Side chain by side chain: a minibinder against NusB

The starting design was an 82-residue minibinder that laid two helices against its target, the transcription antitermination protein NusB from Pseudomonadota. All the structures and outcomes here were computed rather than measured, and real binding may differ.

The target sequence was: MPAEAKKPAPKAGRSRRKSRELVLKGIYLGLMNQKDTSVIIRELADDPDFDRADYEYFRQLLEGVAESIDELDARLAGLLDRQVSELSPIEHAILCIAAYELIHDVTIPYRVAINEGVELAKLYGGTDGHKYVNGVLDKIAAEARPDEFQRGRR

The binder began as: SEEEKERLRQEFRQEQDKKFLSIFDLQSAKRLAARAAAGAESEEEEDAADAIGDEETRKLFQKLNEQYLIDLKKLLERLAKL

Modelled complex:
């Protein structure tokens, strides 16, 4: 029996938003406690949204944040009105995810990266966390994407 | 002492991680239950079902984020005395 006959057709590539939600969850499963990303991915396979996410983007984003976390924290530290350790873990994780996209994934328009970070903050953050996240991400976008950011403000 | 400071930091991190994970687990359980109760078969139907369960867990995330800042301030005051 060919193995391909038993695979469900993937739901078409709608859900980089679901990928970002899974990465946020993966950070709490252990990325900040130095678990291997392969372990985190295996644990997330039971999540009800795993099959709805863009798997390749989810893996790329989780691994990218993991490899870049010290760089991301350094970039945030220069822009925050507080220490990184004083962010809630949710706000910290959202900022890392969106900052990674702004800095390292030029295929994502900067407004999309900011909007997705703000939407995560509305779902998972504190009452006004999305306003704070938006302001920080604007500053990151101006630094990371100066030409695109300048055109977008027109 | 430095050993006591590190123990307090580790306890704080573990406690906070457990709290956030428990709300994520609750969200997942509520999404699955709502999808099943609605008979959701499309992504649009699943999203609509999820929105019902997510309202409660969103408030729980909000409360936990607010409580985190209070608890962090207490930790930092304890660490400053050591």
């Amino acid at each position: 029996m060919p193995a391909e006959a038993k695979k469900p057709a993937p739901k078409a590539g709608r859900s980089r938003r679901k990928s970002r939600e899974l990465v946020l969850k993966g950070i709490y499963l252990g990325l900040m406690n130095q678990k291997d990303t392969s372990v985190i991915i295996r644990e997330l396979a039971d999540d009800p949204d795993f099959d709805r996410a863009d798997y390749e983007y989810f893996r790329q984003l989780l691994e990218g944040v993991a490899e870049s976390i010290d760089e991301l924290d350094a970039r945030l530290a220069g822009l925050l009105d507080r220490q990184v350790s004083e962010l809630s873990p949710i706000e910290h994780a959202i900022l890392c995810i969106a900052a990674y996209e702004l800095i390292h994934d030029v295929t994502i328009p900067y407004r999309v990266a900011i909007n997705e970070g703000v939407e995560l903050a509305k779902l998972y953050g504190g009452t006004d966390g999305h306003k704070y996240v938006n302001g920080v991400l604007d500053k990151i976008a101006a630094e990371a994407r100066p030409d695109e950011f300048q055109r977008g403000r027109r | 002492s430095e050993e006591e400071k590190e123990r307090l930091r580790q306890e704080f991190r573990q406690e906070q991680d457990k709290k956030f994970l428990s709300i994520f687990d609750l969200q997942s359980a509520k999404r699955l239950a709502a999808r099943a109760a609605a008979g959701a078969e499309s992504e649009e139907e699943e999203d609509a079902a999820d929105a019902i369960g997510d309202e409660e867990t969103r408030k729980l995330f909000q409360k936990l984020n607010e409580q985190y800042l209070i608890d962090l301030k207490k930790l930092l005051e304890r660490l400053a005395k050591l």

On the binder's first helix, Phe20 and Phe24 rested against the target's Tyr28 and Ile90, while Arg31 and Arg35 formed salt bridges with the target's Asp49. On the second helix, a cluster of acidic residues faced the target's Arg52, Phe61 lay against the target's Tyr124, and Asn65 reached the target loops carrying Ser88 and Gly125. Each variant was made from the best design so far, which we will call the working design, and was compared with it.

The first mutation was R31Q. The binder's Arg31 made salt bridges with the target's Glu21 and Asp49, but also sat near the positive charge of its Lys18. In the R31Q variant, the binder's predicted hold on the target was about the same, and the working design stayed as it was. Glutamine gave up both bridges and hydrogen-bonded to Lys18, so turning a repulsion into an attraction may have offset the loss.

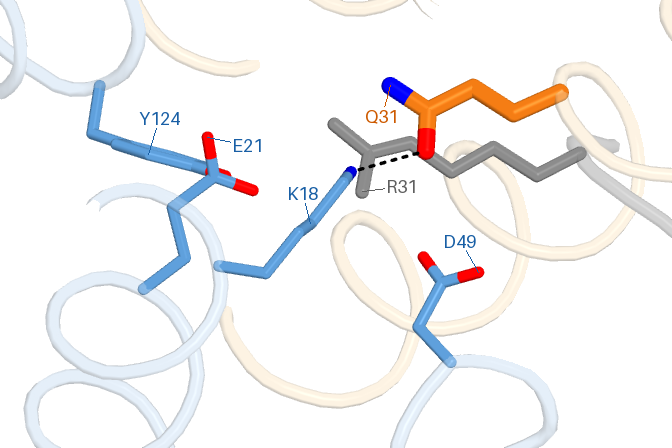
R31Q, with the old side chain in gray, the new one in orange, and the target's Lys18, Glu21, Asp49 and Tyr124 in blue. These views use one predicted model apiece and draw its polar contacts as dashes; only those that persist from model to model count as bonds in the text.

R31L replaced the same salt-bridging arginine with a hydrophobic side chain. The prediction placed this variant far below the working design. Leucine leaned on the target's Pro48 but had nothing to offer the charged groups nearby. It probably paid for the lost bridges without the polar compensation that glutamine had found.

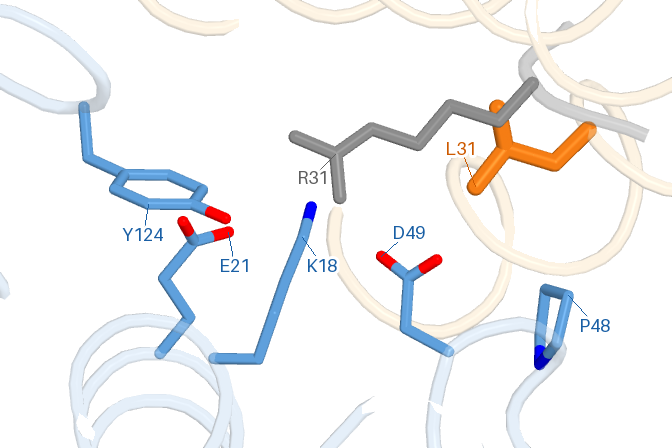
R31L among the target's Lys18, Glu21, Pro48 and Asp49.

One helical turn along, R35E reversed a charge. The binder's Arg35 paired with the target's Asp49 and hydrogen-bonded to the backbone of its Pro48, though the target's Lys18 and Arg52 were close. Introducing R35E brought a decline in predicted binding. Glutamate formed a salt bridge with Arg52, which apparently did not make up for releasing the loop that carries Pro48 and Asp49.

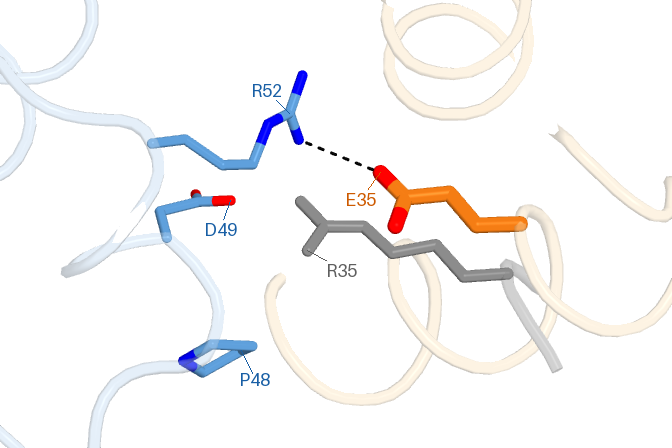
R35E beside the target's Pro48, Asp49 and Arg52.

On the second helix, N65W put a large ring in place of a small amide. The binder's Asn65 hydrogen-bonded to the target's Ser88 and the backbone of its Tyr124, and nestled against Ile90, Gly125 and Gly126. Following N65W, the binder was expected to bind more weakly. Tryptophan reached the target's Glu91 and Gly129, but those hydrogen bonds vanished, as did one from the binder's Glu66 to the target's Thr127. The site seemed to suit a compact polar group better than bulk.

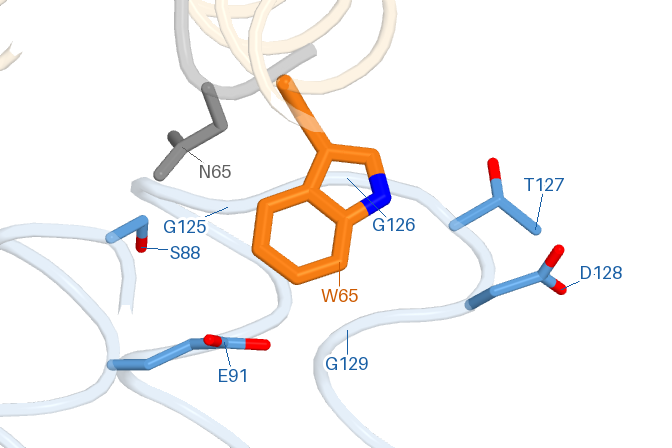
N65W with the target's Ser88, Glu91 and the stretch from Gly125 to Gly129.

Near the end of that helix, L76V shortened a leucine that only grazed the target's Glu86. With L76V introduced, the computed affinity held roughly steady, and the mutation was not kept. Valine made no lasting contact with the target, and there had presumably been little to lose at this edge.

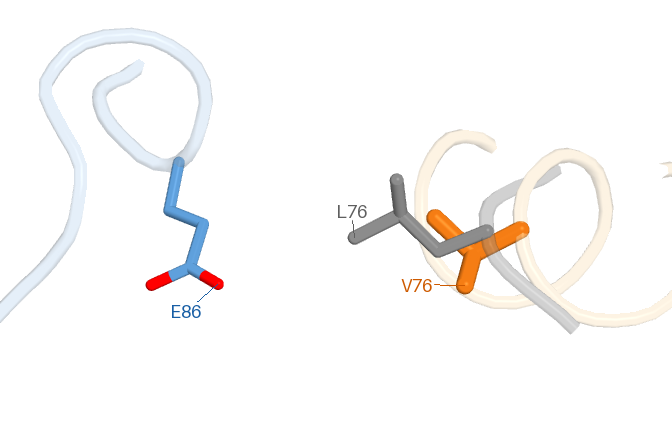
L76V and the target's Glu86.

R31E put an acid where the binder's arginine had bridged the target's Glu21 and Asp49. In this variant, the modelled hold on the target was much weaker. Both bridges were gone, and the new negative charge sat close to Asp49. Glutamine has almost the same shape and had been tolerated, which points to charge repulsion as the likely cause.

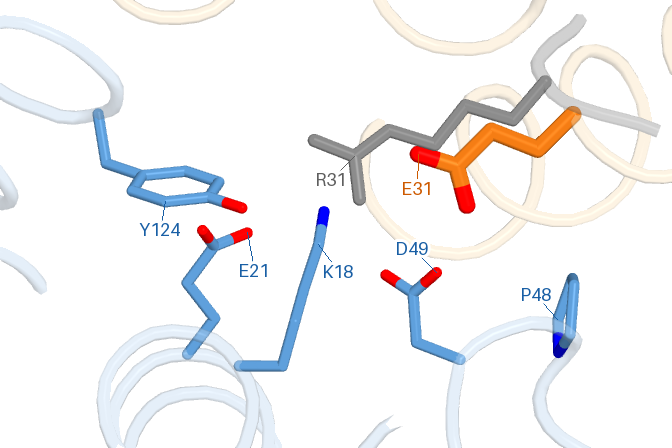
R31E among the target's Lys18, Glu21, Pro48 and Asp49.

E66L changed the second-helix glutamate that hydrogen-bonded to Thr127, in a target loop. The prediction put it about level with the working design, which kept its glutamate. Leucine found no stable partner on the target. The hydrogen bond seemed to be worth little, as often happens where water can take over the same role.

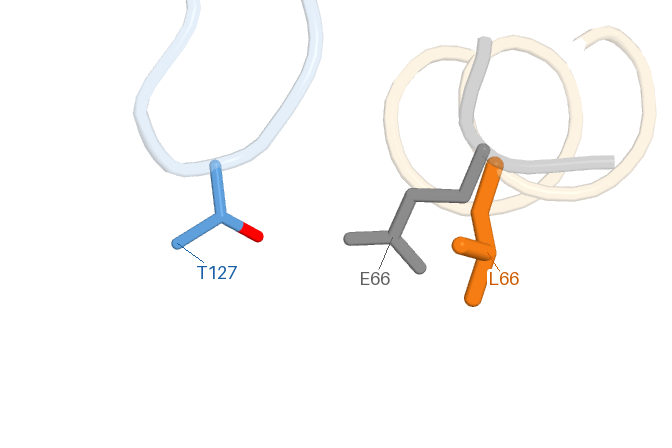
E66L and the target's Thr127.

E66I exchanged that same partner of the target's Thr127 for isoleucine, which branches closer to the backbone. Introducing it gave no real shift in predicted binding, and it too was set aside. Like leucine, isoleucine did not settle against the target, supporting the idea that this position contributed little.

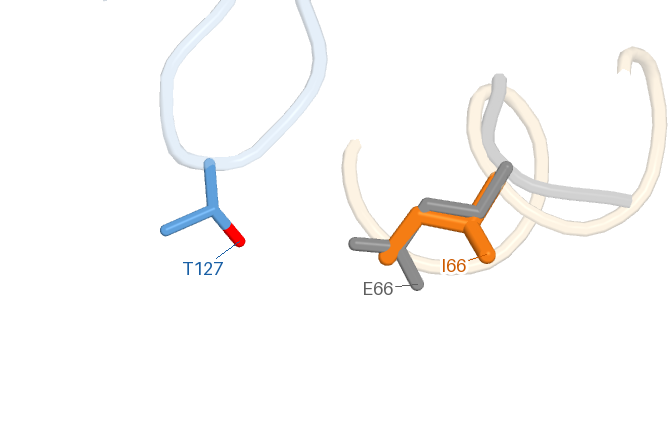
E66I and the target's Thr127.

R35D placed a short acid where the binder's Arg35 had held the target's Pro48 and Asp49. Following R35D, the binder was predicted to bind more weakly. Aspartate paired with the target's Arg52, as glutamate had, and the binder's Leu32 came away from Pro48. With acids of both lengths faring worse, holding the loop looked more valuable than another bridge to Arg52.

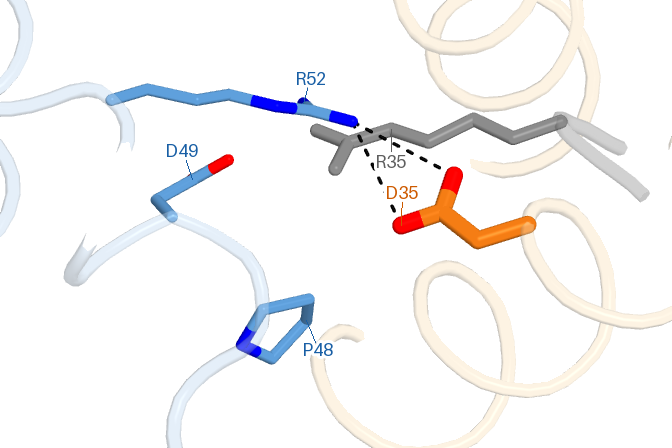
R35D beside the target's Pro48, Asp49 and Arg52.

L64F enlarged a second-helix leucine that had no consistent contact with the target. With L64F introduced, the predicted affinity rose, and this variant became the working design. Phenylalanine reached the target's Tyr28 and Ile90, probably filling out a hydrophobic patch that leucine was too short to join. The first helix adjusted too: the binder's Arg13 met the target's Met32, and the binder's Asp17 hydrogen-bonded to Tyr28, while its Phe24 lost touch with that ring.

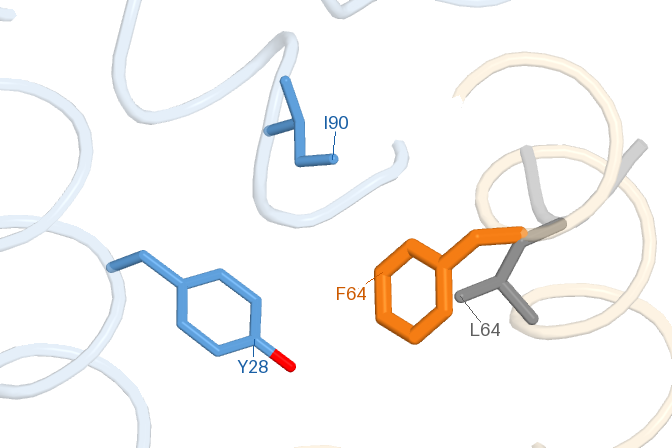
L64F with the target's Tyr28 and Ile90.

On this new background, F24V shrank a first-helix side chain that lay against the target's Lys25 and Tyr124. In the F24V variant, the computed hold was essentially unchanged, so Phe24 stayed. Valine touched Lys25 but no longer Tyr124, and the binder's Gln27 gained a hydrogen bond to Lys25. That bond may have compensated, or the ring may have mattered little with Phe64 present.

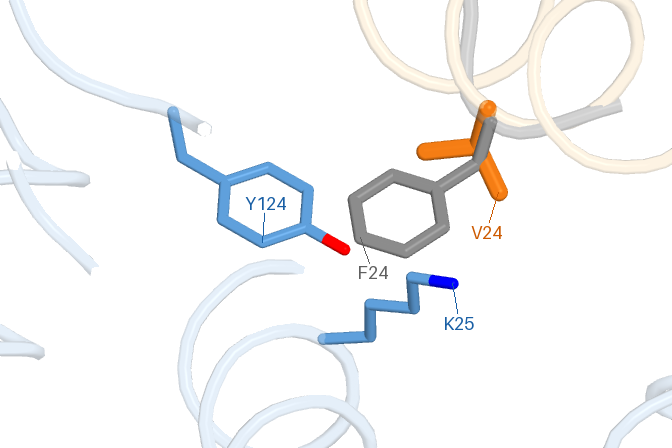
F24V with the target's Lys25 and Tyr124.

R31K kept the positive charge of the binder arginine that paired with the target's Glu21 and Asp49. The prediction ranked it far below the working design. Lysine retained the bridge to Asp49 and touched the target's Pro48, but lost Glu21 while remaining near the target's Lys18. Elsewhere, the binder's Asp17 lost its hydrogen bonds to the target. Lysine plausibly kept the cost of the repulsion without arginine's broad head to span both acids.

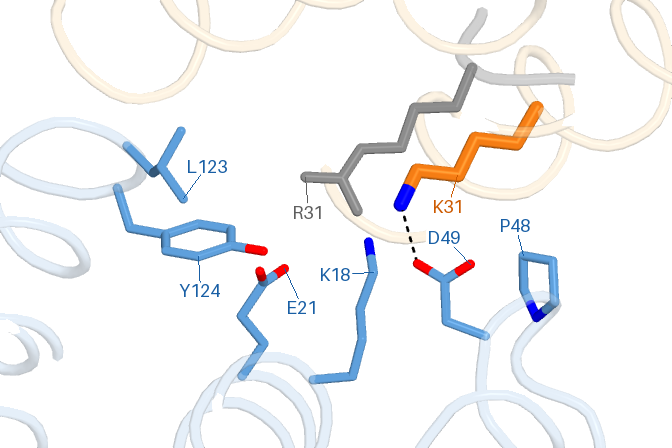
R31K among the target's Lys18, Glu21, Pro48 and Asp49.

E46D took one carbon out of a second-helix glutamate that formed a salt bridge with the target's Arg52. Introducing it produced no clear shift in modelled binding, and the working design was left alone. Aspartate made the same bridge, although the binder's Asp50 lost its own to Arg52. This acidic cluster appeared to tolerate small changes in geometry.

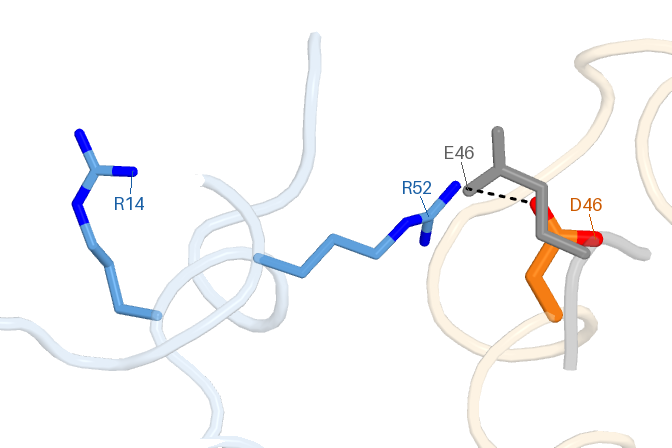
E46D with the target's Arg14 and Arg52.

Further along that helix, R58Y substituted an aromatic ring for an arginine that rested on the target's Leu123. Following R58Y, the binder was expected to bind more weakly. Tyrosine only brushed Leu123, though some packing appeared elsewhere. The flexible hydrocarbon stem of arginine may have fitted against the leucine in a way that a rigid ring could not.

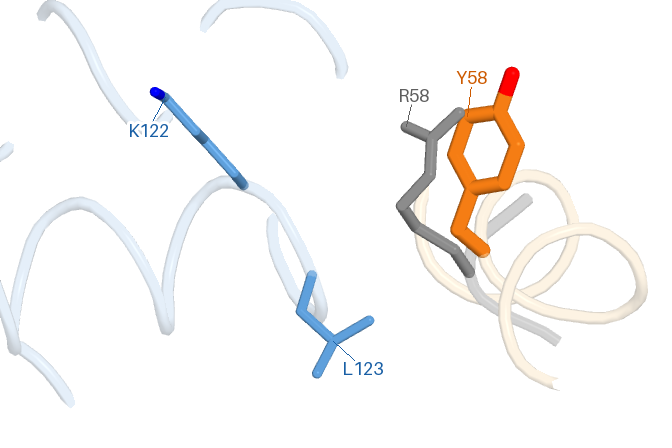
R58Y beside the target's Lys122 and Leu123.

F61L changed the binder phenylalanine that lay against the target's Tyr124. With F61L introduced, the computed affinity fell. Leucine still touched Tyr124, but on the first helix Arg13 left the target's Met32, and Asp17 lost its hydrogen bonds to the target's Tyr28 and Asn33. The larger ring may have helped to seat the whole binder, beyond making its own contact.

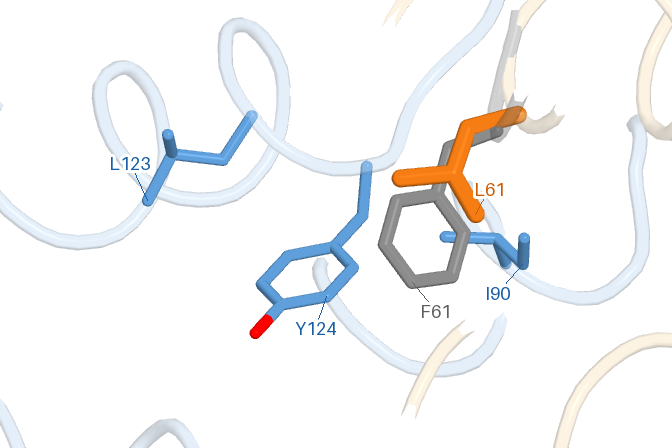
F61L with the target's Ile90, Leu123 and Tyr124.

D17I put a hydrophobic side chain on the first helix, where the binder's Asp17 hydrogen-bonded to the target's Tyr28 and Asn33. In the D17I variant, the predicted hold on the target was stronger, and the mutation was carried forward. Isoleucine settled against the target's Met32 and Asn33. The binder's neighboring Gln16 also met Met32, and made a backbone hydrogen bond to Tyr28. The likely benefit was nonpolar packing around the methionine, while the tyrosine still had a polar partner.

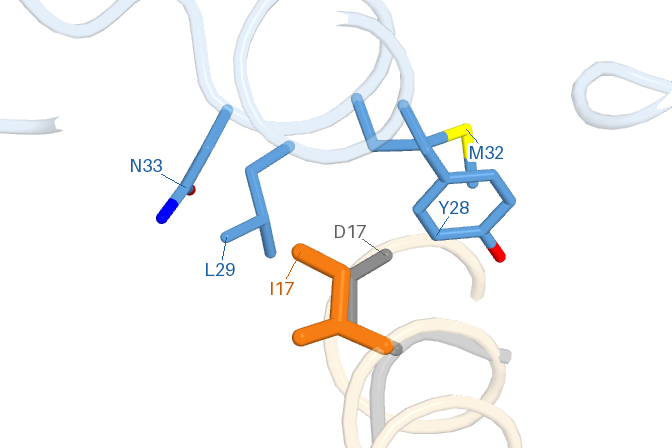
D17I with the target's Tyr28, Leu29, Met32 and Asn33.

The best design overall therefore carried L64F and D17I. It was predicted to be far better than the starting design, and its interface was modelled with confidence.

Its sequence was: SEEEKERLRQEFRQEQIKKFLSIFDLQSAKRLAARAAAGAESEEEEDAADAIGDEETRKLFQKFNEQYLIDLKKLLERLAKL

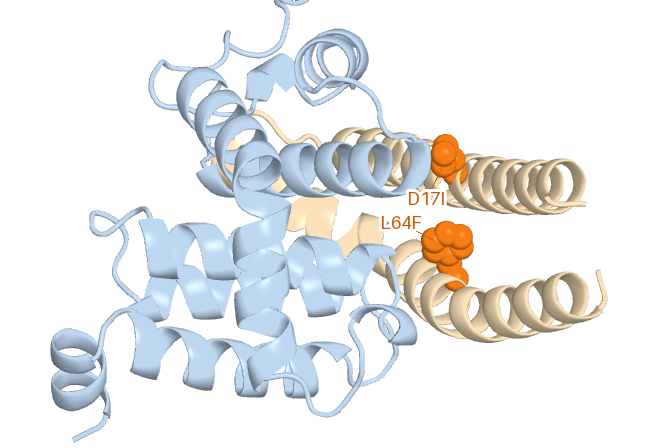
The whole final complex, with the target in pale blue, the binder in pale orange, and the side chains changed by L64F and D17I as orange spheres.

So what did NusB want from a binder? The predictions favored hydrophobic coverage of its helices, with the binder's Phe20 and Phe64 around the target's Ile90, the binder's Phe61 on the target's Tyr124, and the binder's Ile17 beside the target's Met32. At the target's loops they favored particular polar groups: a small hydrogen-bonding amide at binder position 65, and arginines at 31 and 35 facing the target's Asp49, with glutamine an acceptable alternative at 31. Binder positions 24, 46, 66 and 76 tolerated the substitutions tried.

The choices to avoid in the binder, on these predictions, were leucine, glutamate or lysine at 31, an acid at 35, tyrosine in place of Arg58, leucine in place of Phe61, and tryptophan at 65. Added hydrophobic surface was favored where it met the target's own nonpolar side chains, and disfavored where it displaced the polar contacts of Arg31 or Asn65.